User: The target is DNA-directed RNA polymerase subunit omega: MARITVEDCLNQIPNRFKLTLAATYRARELVQGHAPRLDSKDKPTVTALREIASGLTGLEMLRKVPT

The starting minibinder, of 88 residues, is: SKKEEAKEDVEMILFHGNMLLNIPGLESPELVEIDAEISELFGLPEAAAMLREVVADMKKNGGISKKMKKKIRKYLKKYEKIQKKLNQ

Co-folded model of the target and the binder:
Amino acid sequence: MARITVEDCLNQIPNRFKLTLAATYRARELVQGHAPRLDSKDKPTVTALREIASGLTGLEMLRKVPT
Amino acid sequence: SKKEEAKEDVEMILFHGNMLLNIPGLESPELVEIDAEISELFGLPEAAAMLREVVADMKKNGGISKKMKKKIRKYLKKYEKIQKKLNQ
Repeated sequence: MARITVEDCLNQIPNRFKLTLAATYRARELVQGHAPRLDSKDKPTVTALREIASGLTGLEMLRKVPT
Repeated sequence: SKKEEAKEDVEMILFHGNMLLNIPGLESPELVEIDAEISELFGLPEAAAMLREVVADMKKNGGISKKMKKKIRKYLKKYEKIQKKLNQ
């Protein structure tokens, strides 16, 4: 199973605050039943981080503020 | 830099805490646990522990109790002081 590091994610989103928010919002989508963007058996938090590290999920998550 | 990373971590801590106090549509124990897991993975175990106390409170009381909100505010005041120091 592929390991993910914070560094791999920071290469994609080079700000720890913005990275954490993007991962949080994406993990929340995954918990709510949205389809992962990669083949993953990991829990939603790890899956979200893997998506970010792979460039599949990014800062666009910060525009998805619930209303 | 190490100082810039600390600023970003404090911003995240303040954001999560203020969300808990001010944005009730994002309050569920499952969602707050996600915030705690992310905090822990990013090397912020104190933030994760605080958020997990909130999760336990939500599960027990069906929401965030007044006692827990006071604890969150005290925690946030601590980090607001740290943020001011980092911004000097």

What is the site like?

Advisor: It is mostly helical. Binder helix 1 lies against target Asn15, Arg16, Phe17 and Leu21, while helix 2 covers target Thr20, Arg28, Thr45 and their neighbours. All structures and binding changes here are computed, not measured.

User: In the binder, is glutamate in place of Ile34, with aspartate in place of Ile38, expected to enhance or reduce affinity?

Advisor: It is expected to reduce it greatly. The isoleucines cover a largely nonpolar patch including target Ala23, Ala27 and Val31, where burying carboxylates is probably costly. The mutant cannot be placed reliably, and the starting design remains the reference, the best so far.

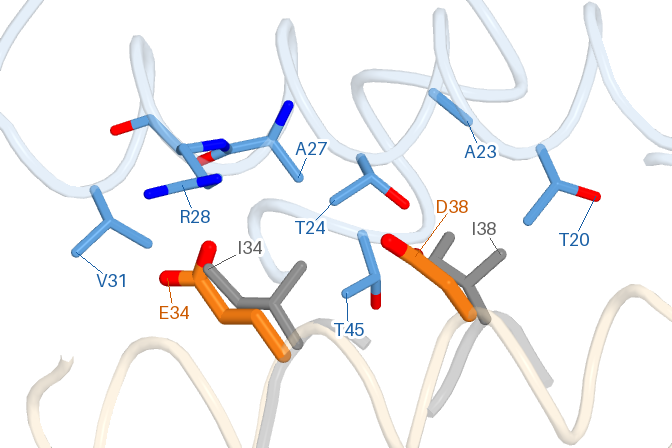
Glutamate and aspartate in place of Ile34 and Ile38 are overlaid on the earlier pose near target Ala23, Ala27 and Val31, with old side chains gray, new ones orange and target residues blue. In every panel, a dashed line is a polar contact in that particular model; some don't hold up in repeat predictions, and the text doesn't count them.

User: Predict how histidine in place of Phe15, with glutamate in place of Leu26, affects complex formation.

Advisor: It is predicted to be favoured, and this mutant becomes the reference. Histidine keeps the ring contacts with target Phe17 and Leu21, loop position 26 stays peripheral, and binder Glu27 gains a salt bridge to target Arg28. Neither edit can be credited alone.

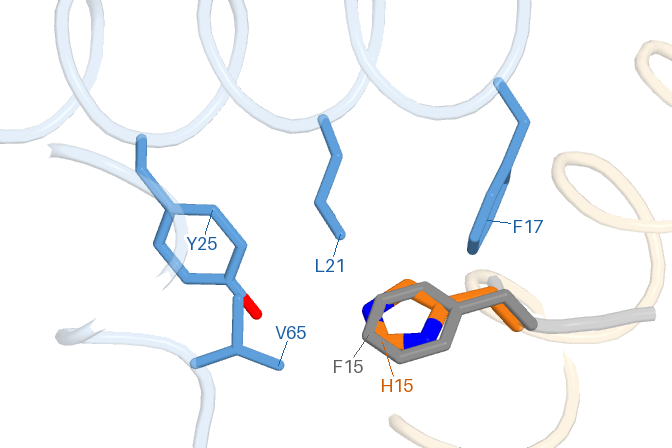
Histidine in place of Phe15 is shown with target Phe17 and Leu21.

User: With glutamine in place of Glu8 and histidine in place of Phe42, how well does it bind?

Advisor: Less well, the prediction says. Glutamine loses the hydrogen bond to target Asn15. Histidine gains one to target Thr20 but gives up nonpolar contact with target Val6 and Leu49. Either loss could matter.

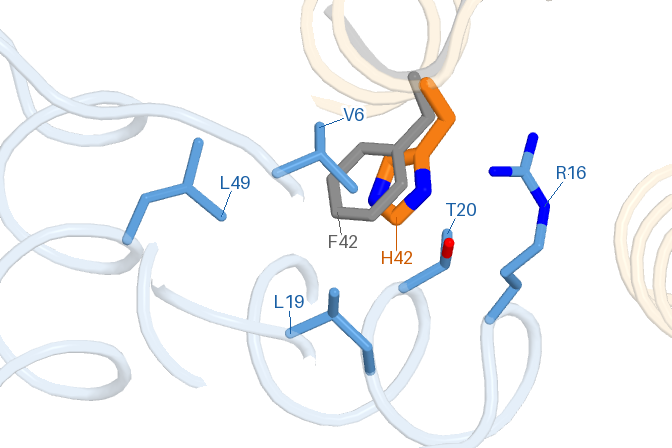
Histidine in place of Phe42 is shown with target Val6, Thr20 and Leu49.

User: Does tyrosine in place of Glu37, with valine in place of Phe42, favour or disfavour binding?

Advisor: The pair disfavours predicted binding. Tyrosine loses the salt bridge to target Lys43 and the hydrogen bond to target Thr45. The smaller valine no longer reaches target Val6, Thr20 or Leu49, and the binder shifts position.

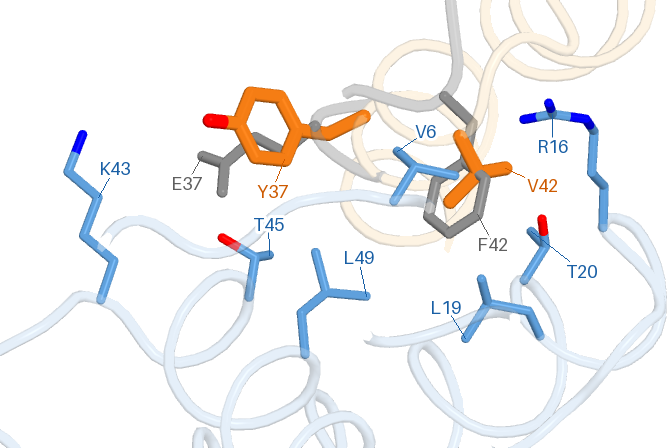
Tyrosine and valine in place of Glu37 and Phe42 appear with target Leu19, Lys43 and Thr45.

User: Should glutamate in place of Asp35, with valine in place of Ile38, enhance or reduce affinity?

Advisor: It is expected to reduce it. The longer acid loses the salt bridge to target Arg28, suggesting that charge alone is insufficient. Valine still touches target Thr20 but not Thr45.

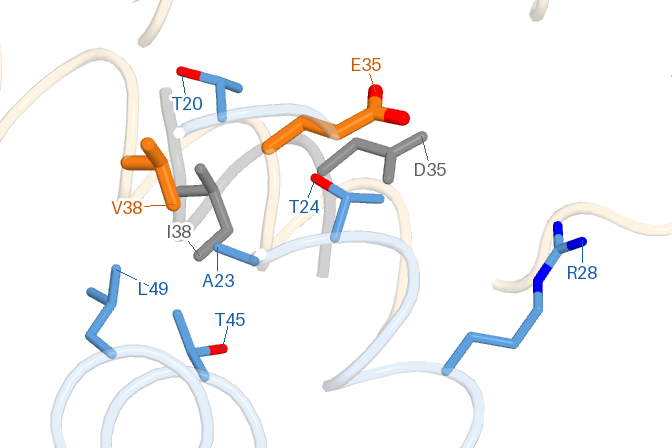
Glutamate and valine in place of Asp35 and Ile38 appear with target Thr20, Arg28 and Thr45.

User: Predict the effect of methionine in place of Ile38 on complex formation.

Advisor: It is predicted to be favoured, and the edit joins the reference. Methionine keeps target Thr45 and trades target Thr20 for Ala23 and Leu49. Its longer, flexible chain plausibly fits this nonpolar patch better.

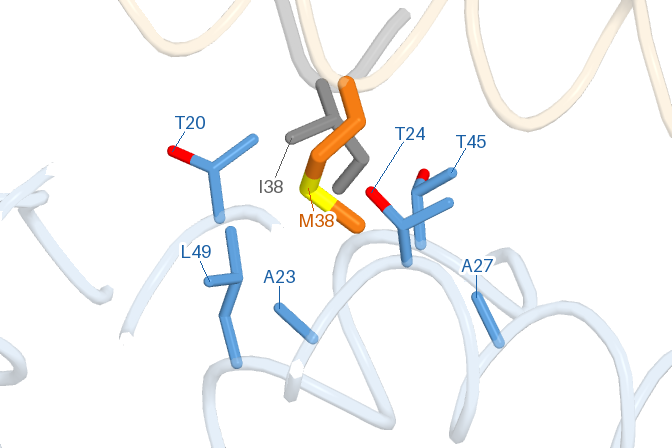
Methionine in place of Ile38 is shown with target Ala23, Thr45 and Leu49.

User: How well does it bind with valine in place of Leu31 and arginine in place of Leu41?

Advisor: Far less well, as modelled. Valine keeps target Arg28 but loses Gln32. Arginine presses against target Val6 and Leu49, which leucine only grazes, possibly putting a charge in unsuitable surroundings.

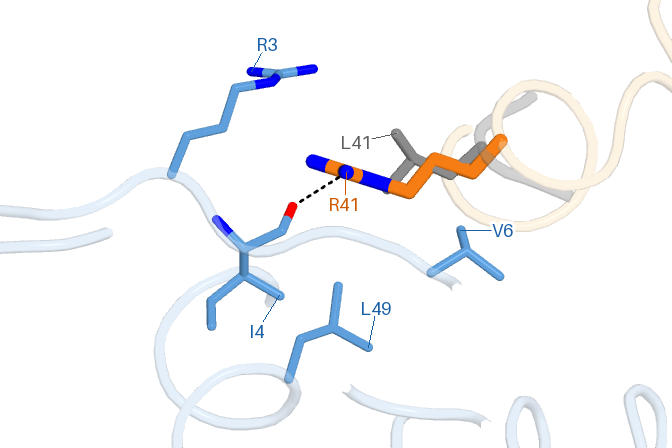
Arginine in place of Leu41 appears near target Val6 and Leu49, with the old binder overlaid on the new pose.

User: Does tyrosine in place of Glu37 alone favour or disfavour binding?

Advisor: It strongly disfavours predicted binding. The ring rests on target Thr45 without glutamate's hydrogen bond, and binder helix 1 loses contacts with target Asn15 and Arg16. Its bulk may disturb how the binder sits.

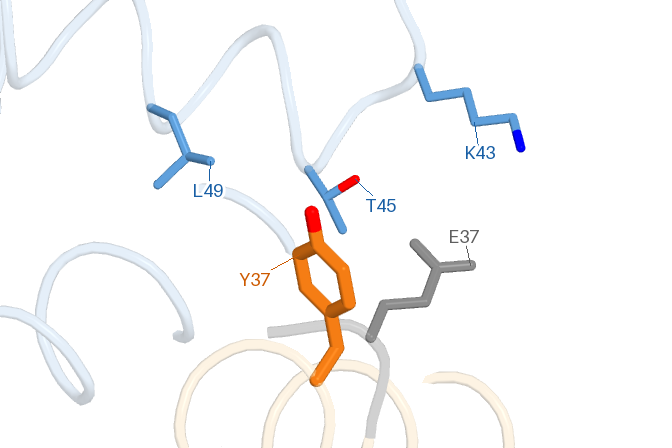
Tyrosine in place of Glu37 is shown with target Lys43 and Thr45.

User: Is asparagine in place of Phe42 expected to enhance or reduce affinity?

Advisor: A large reduction is expected. Phenylalanine nestles among target Val6, Leu19, Thr20 and Leu49. Asparagine offers only a hydrogen bond to that threonine, apparently poor compensation for the lost hydrophobic surface.

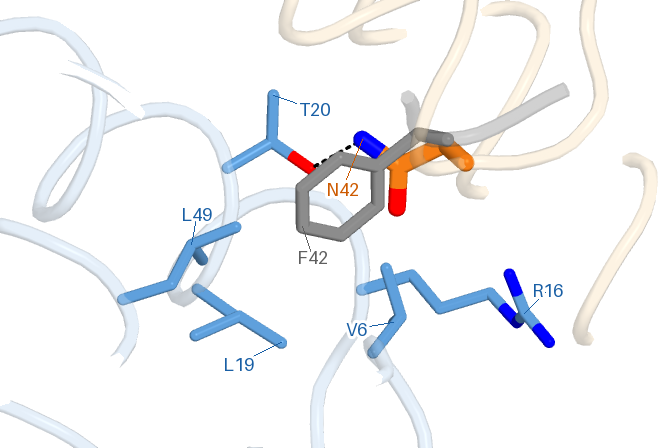
Asparagine in place of Phe42 is shown with target Val6, Leu19, Thr20 and Leu49.

User: Predict how asparagine in place of Asp9 affects complex formation.

Advisor: It is predicted to be disfavoured. The amide is similar in size but neutral, so the salt bridge to target Arg16 disappears. Binder Glu5 pairs with that arginine instead, seemingly without making up the difference.

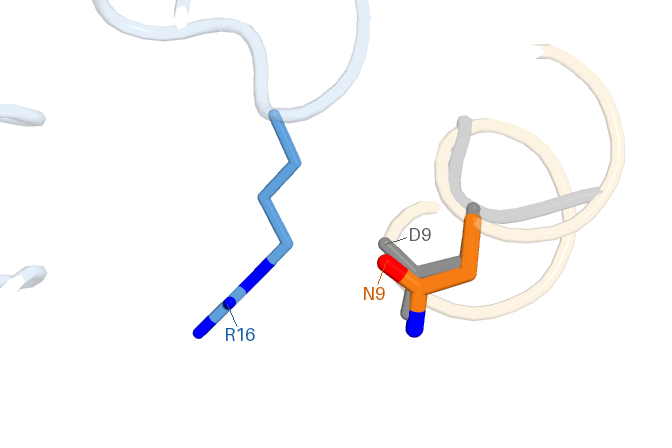
Asparagine in place of Asp9 is shown with target Arg16.

User: With glutamate in place of Phe42, how well does it bind?

Advisor: Much less well, by prediction. Glutamate adds a salt bridge to target Arg16 and a hydrogen bond to target Thr20, but loses target Leu19 and Leu49. Again, polar bonds seem unable to replace the ring.

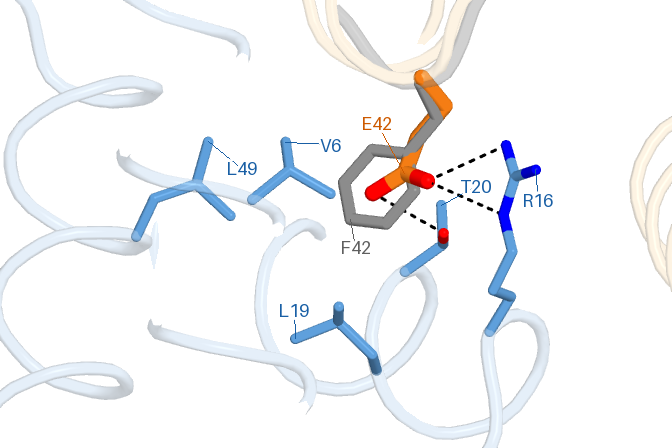
Glutamate in place of Phe42 is shown with target Arg16, Leu19 and Thr20.

User: Comment on whether asparagine in place of His15 favours or disfavours binding.

Advisor: It strongly disfavours modelled binding. Histidine spans target Phe17 and Leu21, whereas asparagine meets only the phenylalanine, perhaps because it is too small to cover both.

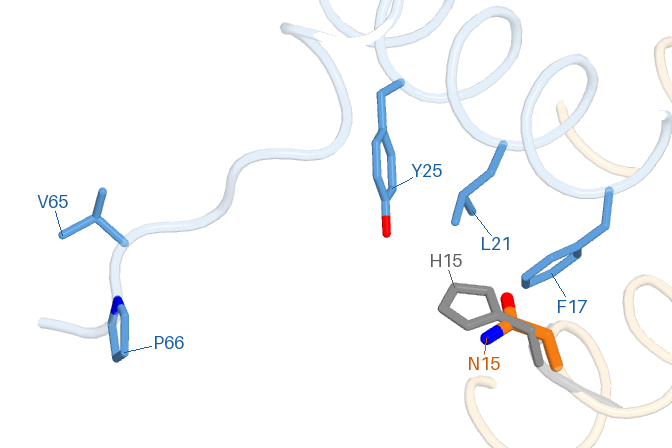
Asparagine in place of His15 is shown with target Phe17 and Leu21.

User: Should aspartate in place of Glu8, with phenylalanine in place of His15, enhance or reduce affinity?

Advisor: It is expected to reduce it sharply. The shorter acid loses hydrogen bonds to target Asn15 and the backbone of target Arg16. Phenylalanine keeps histidine's contacts and adds target Val65. That points toward the aspartate, though the mutant does not separate the edits.

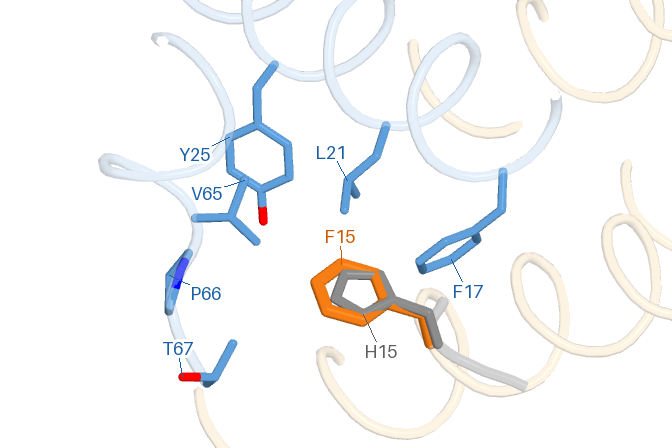
Phenylalanine in place of His15 is shown with target Phe17, Leu21 and Val65.

User: Predict the effect of asparagine in place of Met38 on complex formation.

Advisor: It is predicted to be heavily disfavoured. Asparagine hydrogen-bonds to target Thr24 but leaves target Ala23, Thr45 and Leu49, probably underfilling the space methionine occupies.

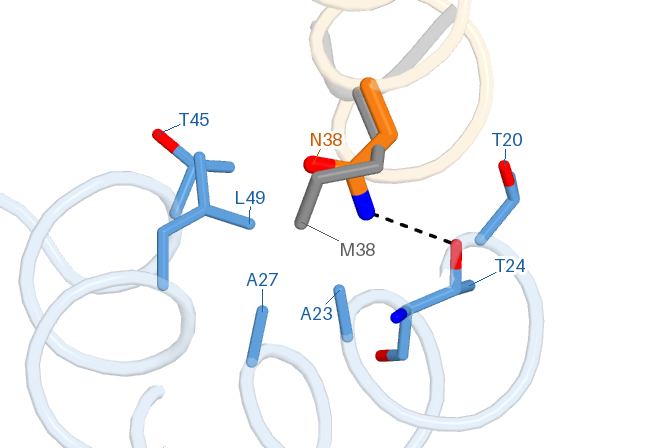
Asparagine in place of Met38 is shown with target Ala23, Thr24 and Leu49.

User: How well does it bind with glutamate in place of Asp9?

Advisor: Far less well, as computed. The charge is unchanged, yet glutamate loses the salt bridge to target Arg16 and finds no stable partner. The extra methylene probably misplaces the carboxylate.

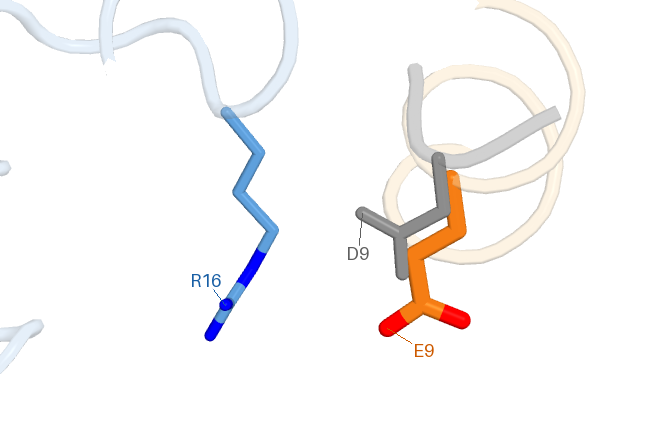
Glutamate in place of Asp9 is shown with target Arg16.

User: Does isoleucine in place of His15 favour or disfavour binding?

Advisor: It is predicted to disfavour it strongly. Like asparagine, isoleucine keeps target Phe17 and loses Leu21, so shape may matter more here than hydrophobicity.

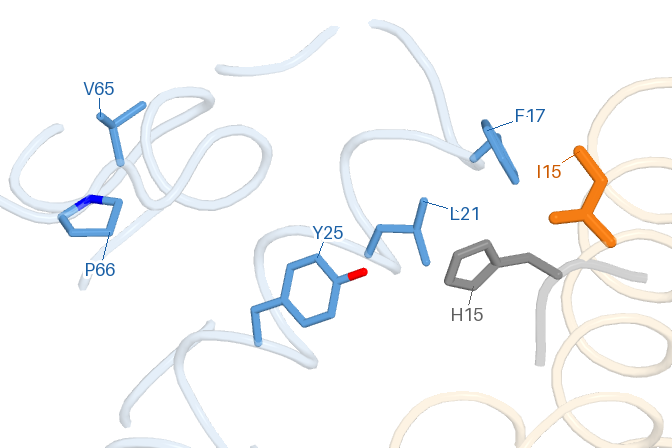
Isoleucine in place of His15 is shown with target Phe17 and Leu21.

User: Is aspartate in place of Glu5, with methionine in place of His15, expected to enhance or reduce affinity?

Advisor: A large reduction is expected. Aspartate still touches target Arg16, and methionine target Phe17 and Leu21, so the local contacts do not explain it. Elsewhere, some packing against target Arg16, Val31 and Pro66 is lost.

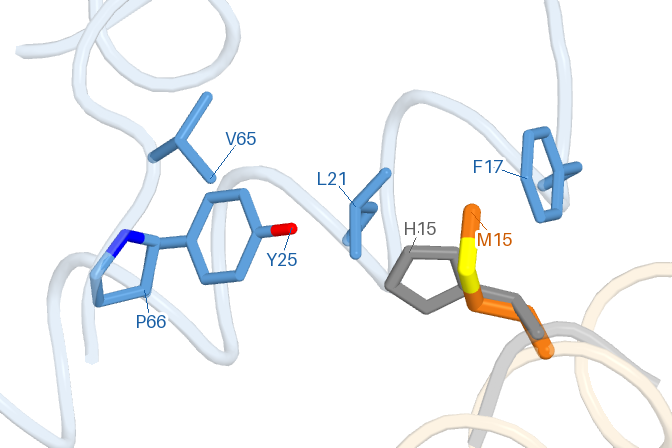
Methionine in place of His15 is shown with target Phe17 and Leu21.

User: Predict how tryptophan in place of Met12 affects complex formation.

Advisor: It is predicted to leave it about unchanged, so the reference keeps methionine. Both side chains lie against target Phe17, Thr20 and Leu21. The larger ring seems tolerated, although hydrogen bonds to target Asn15 and Thr45 disappear elsewhere.

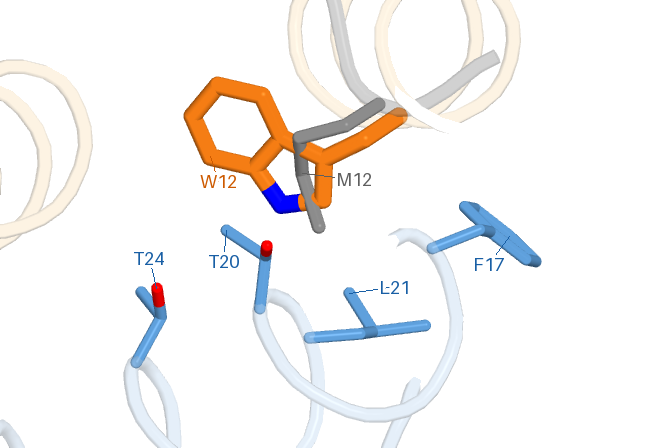
Tryptophan in place of Met12 is shown with target Phe17, Thr20 and Leu21.

User: With histidine in place of Ile23, how well does it bind?

Advisor: Better, by prediction, and the edit is kept. This loop position exchanges nonpolar contact with target Pro66 for a hydrogen bond to the backbone of target Thr67. Binder His15 also leaves target Phe17 and hydrogen-bonds to target Tyr25. These polar links may explain the gain.

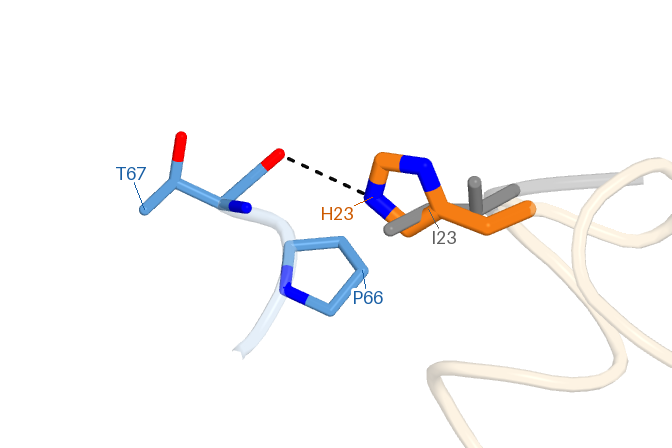
Histidine in place of Ile23 is shown with target Pro66 and Thr67.

User: Which design is best overall?

Advisor: The one carrying His15, His23, Glu26 and Met38, predicted to bind far better than the start: SKKEEAKEDVEMILHHGNMLLNHPGEESPELVEIDAEMSELFGLPEAAAMLREVVADMKKNGGISKKMKKKIRKYLKKYEKIQKKLNQ

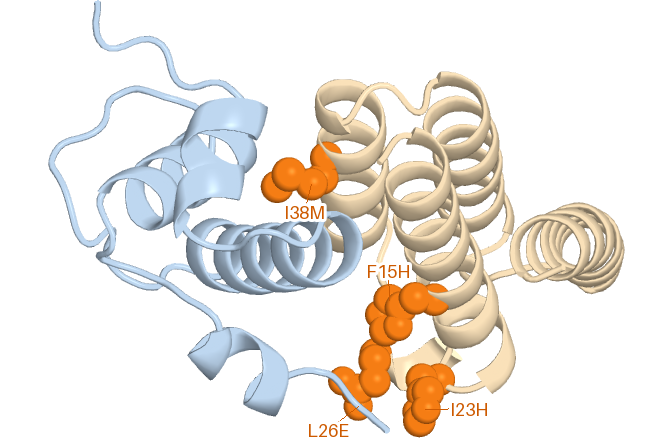
The final complex has the target pale blue and the binder pale orange, with side chains that differ from the start as orange spheres.

User: What does this target want from a binder?

Advisor: On binder helix 2, the predictions favour large nonpolar side chains, Met38 and Phe42, against target Val6, Leu19, Ala23 and Leu49. Beside them, they favour binder Glu37 bonded to target Thr45. Binder Ile34 and Asp35 also look worth keeping, though that evidence comes from paired edits.

On helix 1, they favour acids of suitable length: Asp9 for target Arg16 and, less certainly, Glu8 for target Asn15. Histidine suits binder position 15, beside target Leu21 and Tyr25, and loop position 23, beside the target's tail. Binder position 12 tolerates more bulk.

They argue against small polar or charged side chains at binder positions 38 and 42, tyrosine at 37, asparagine or isoleucine at 15, and neutralising or lengthening Asp9.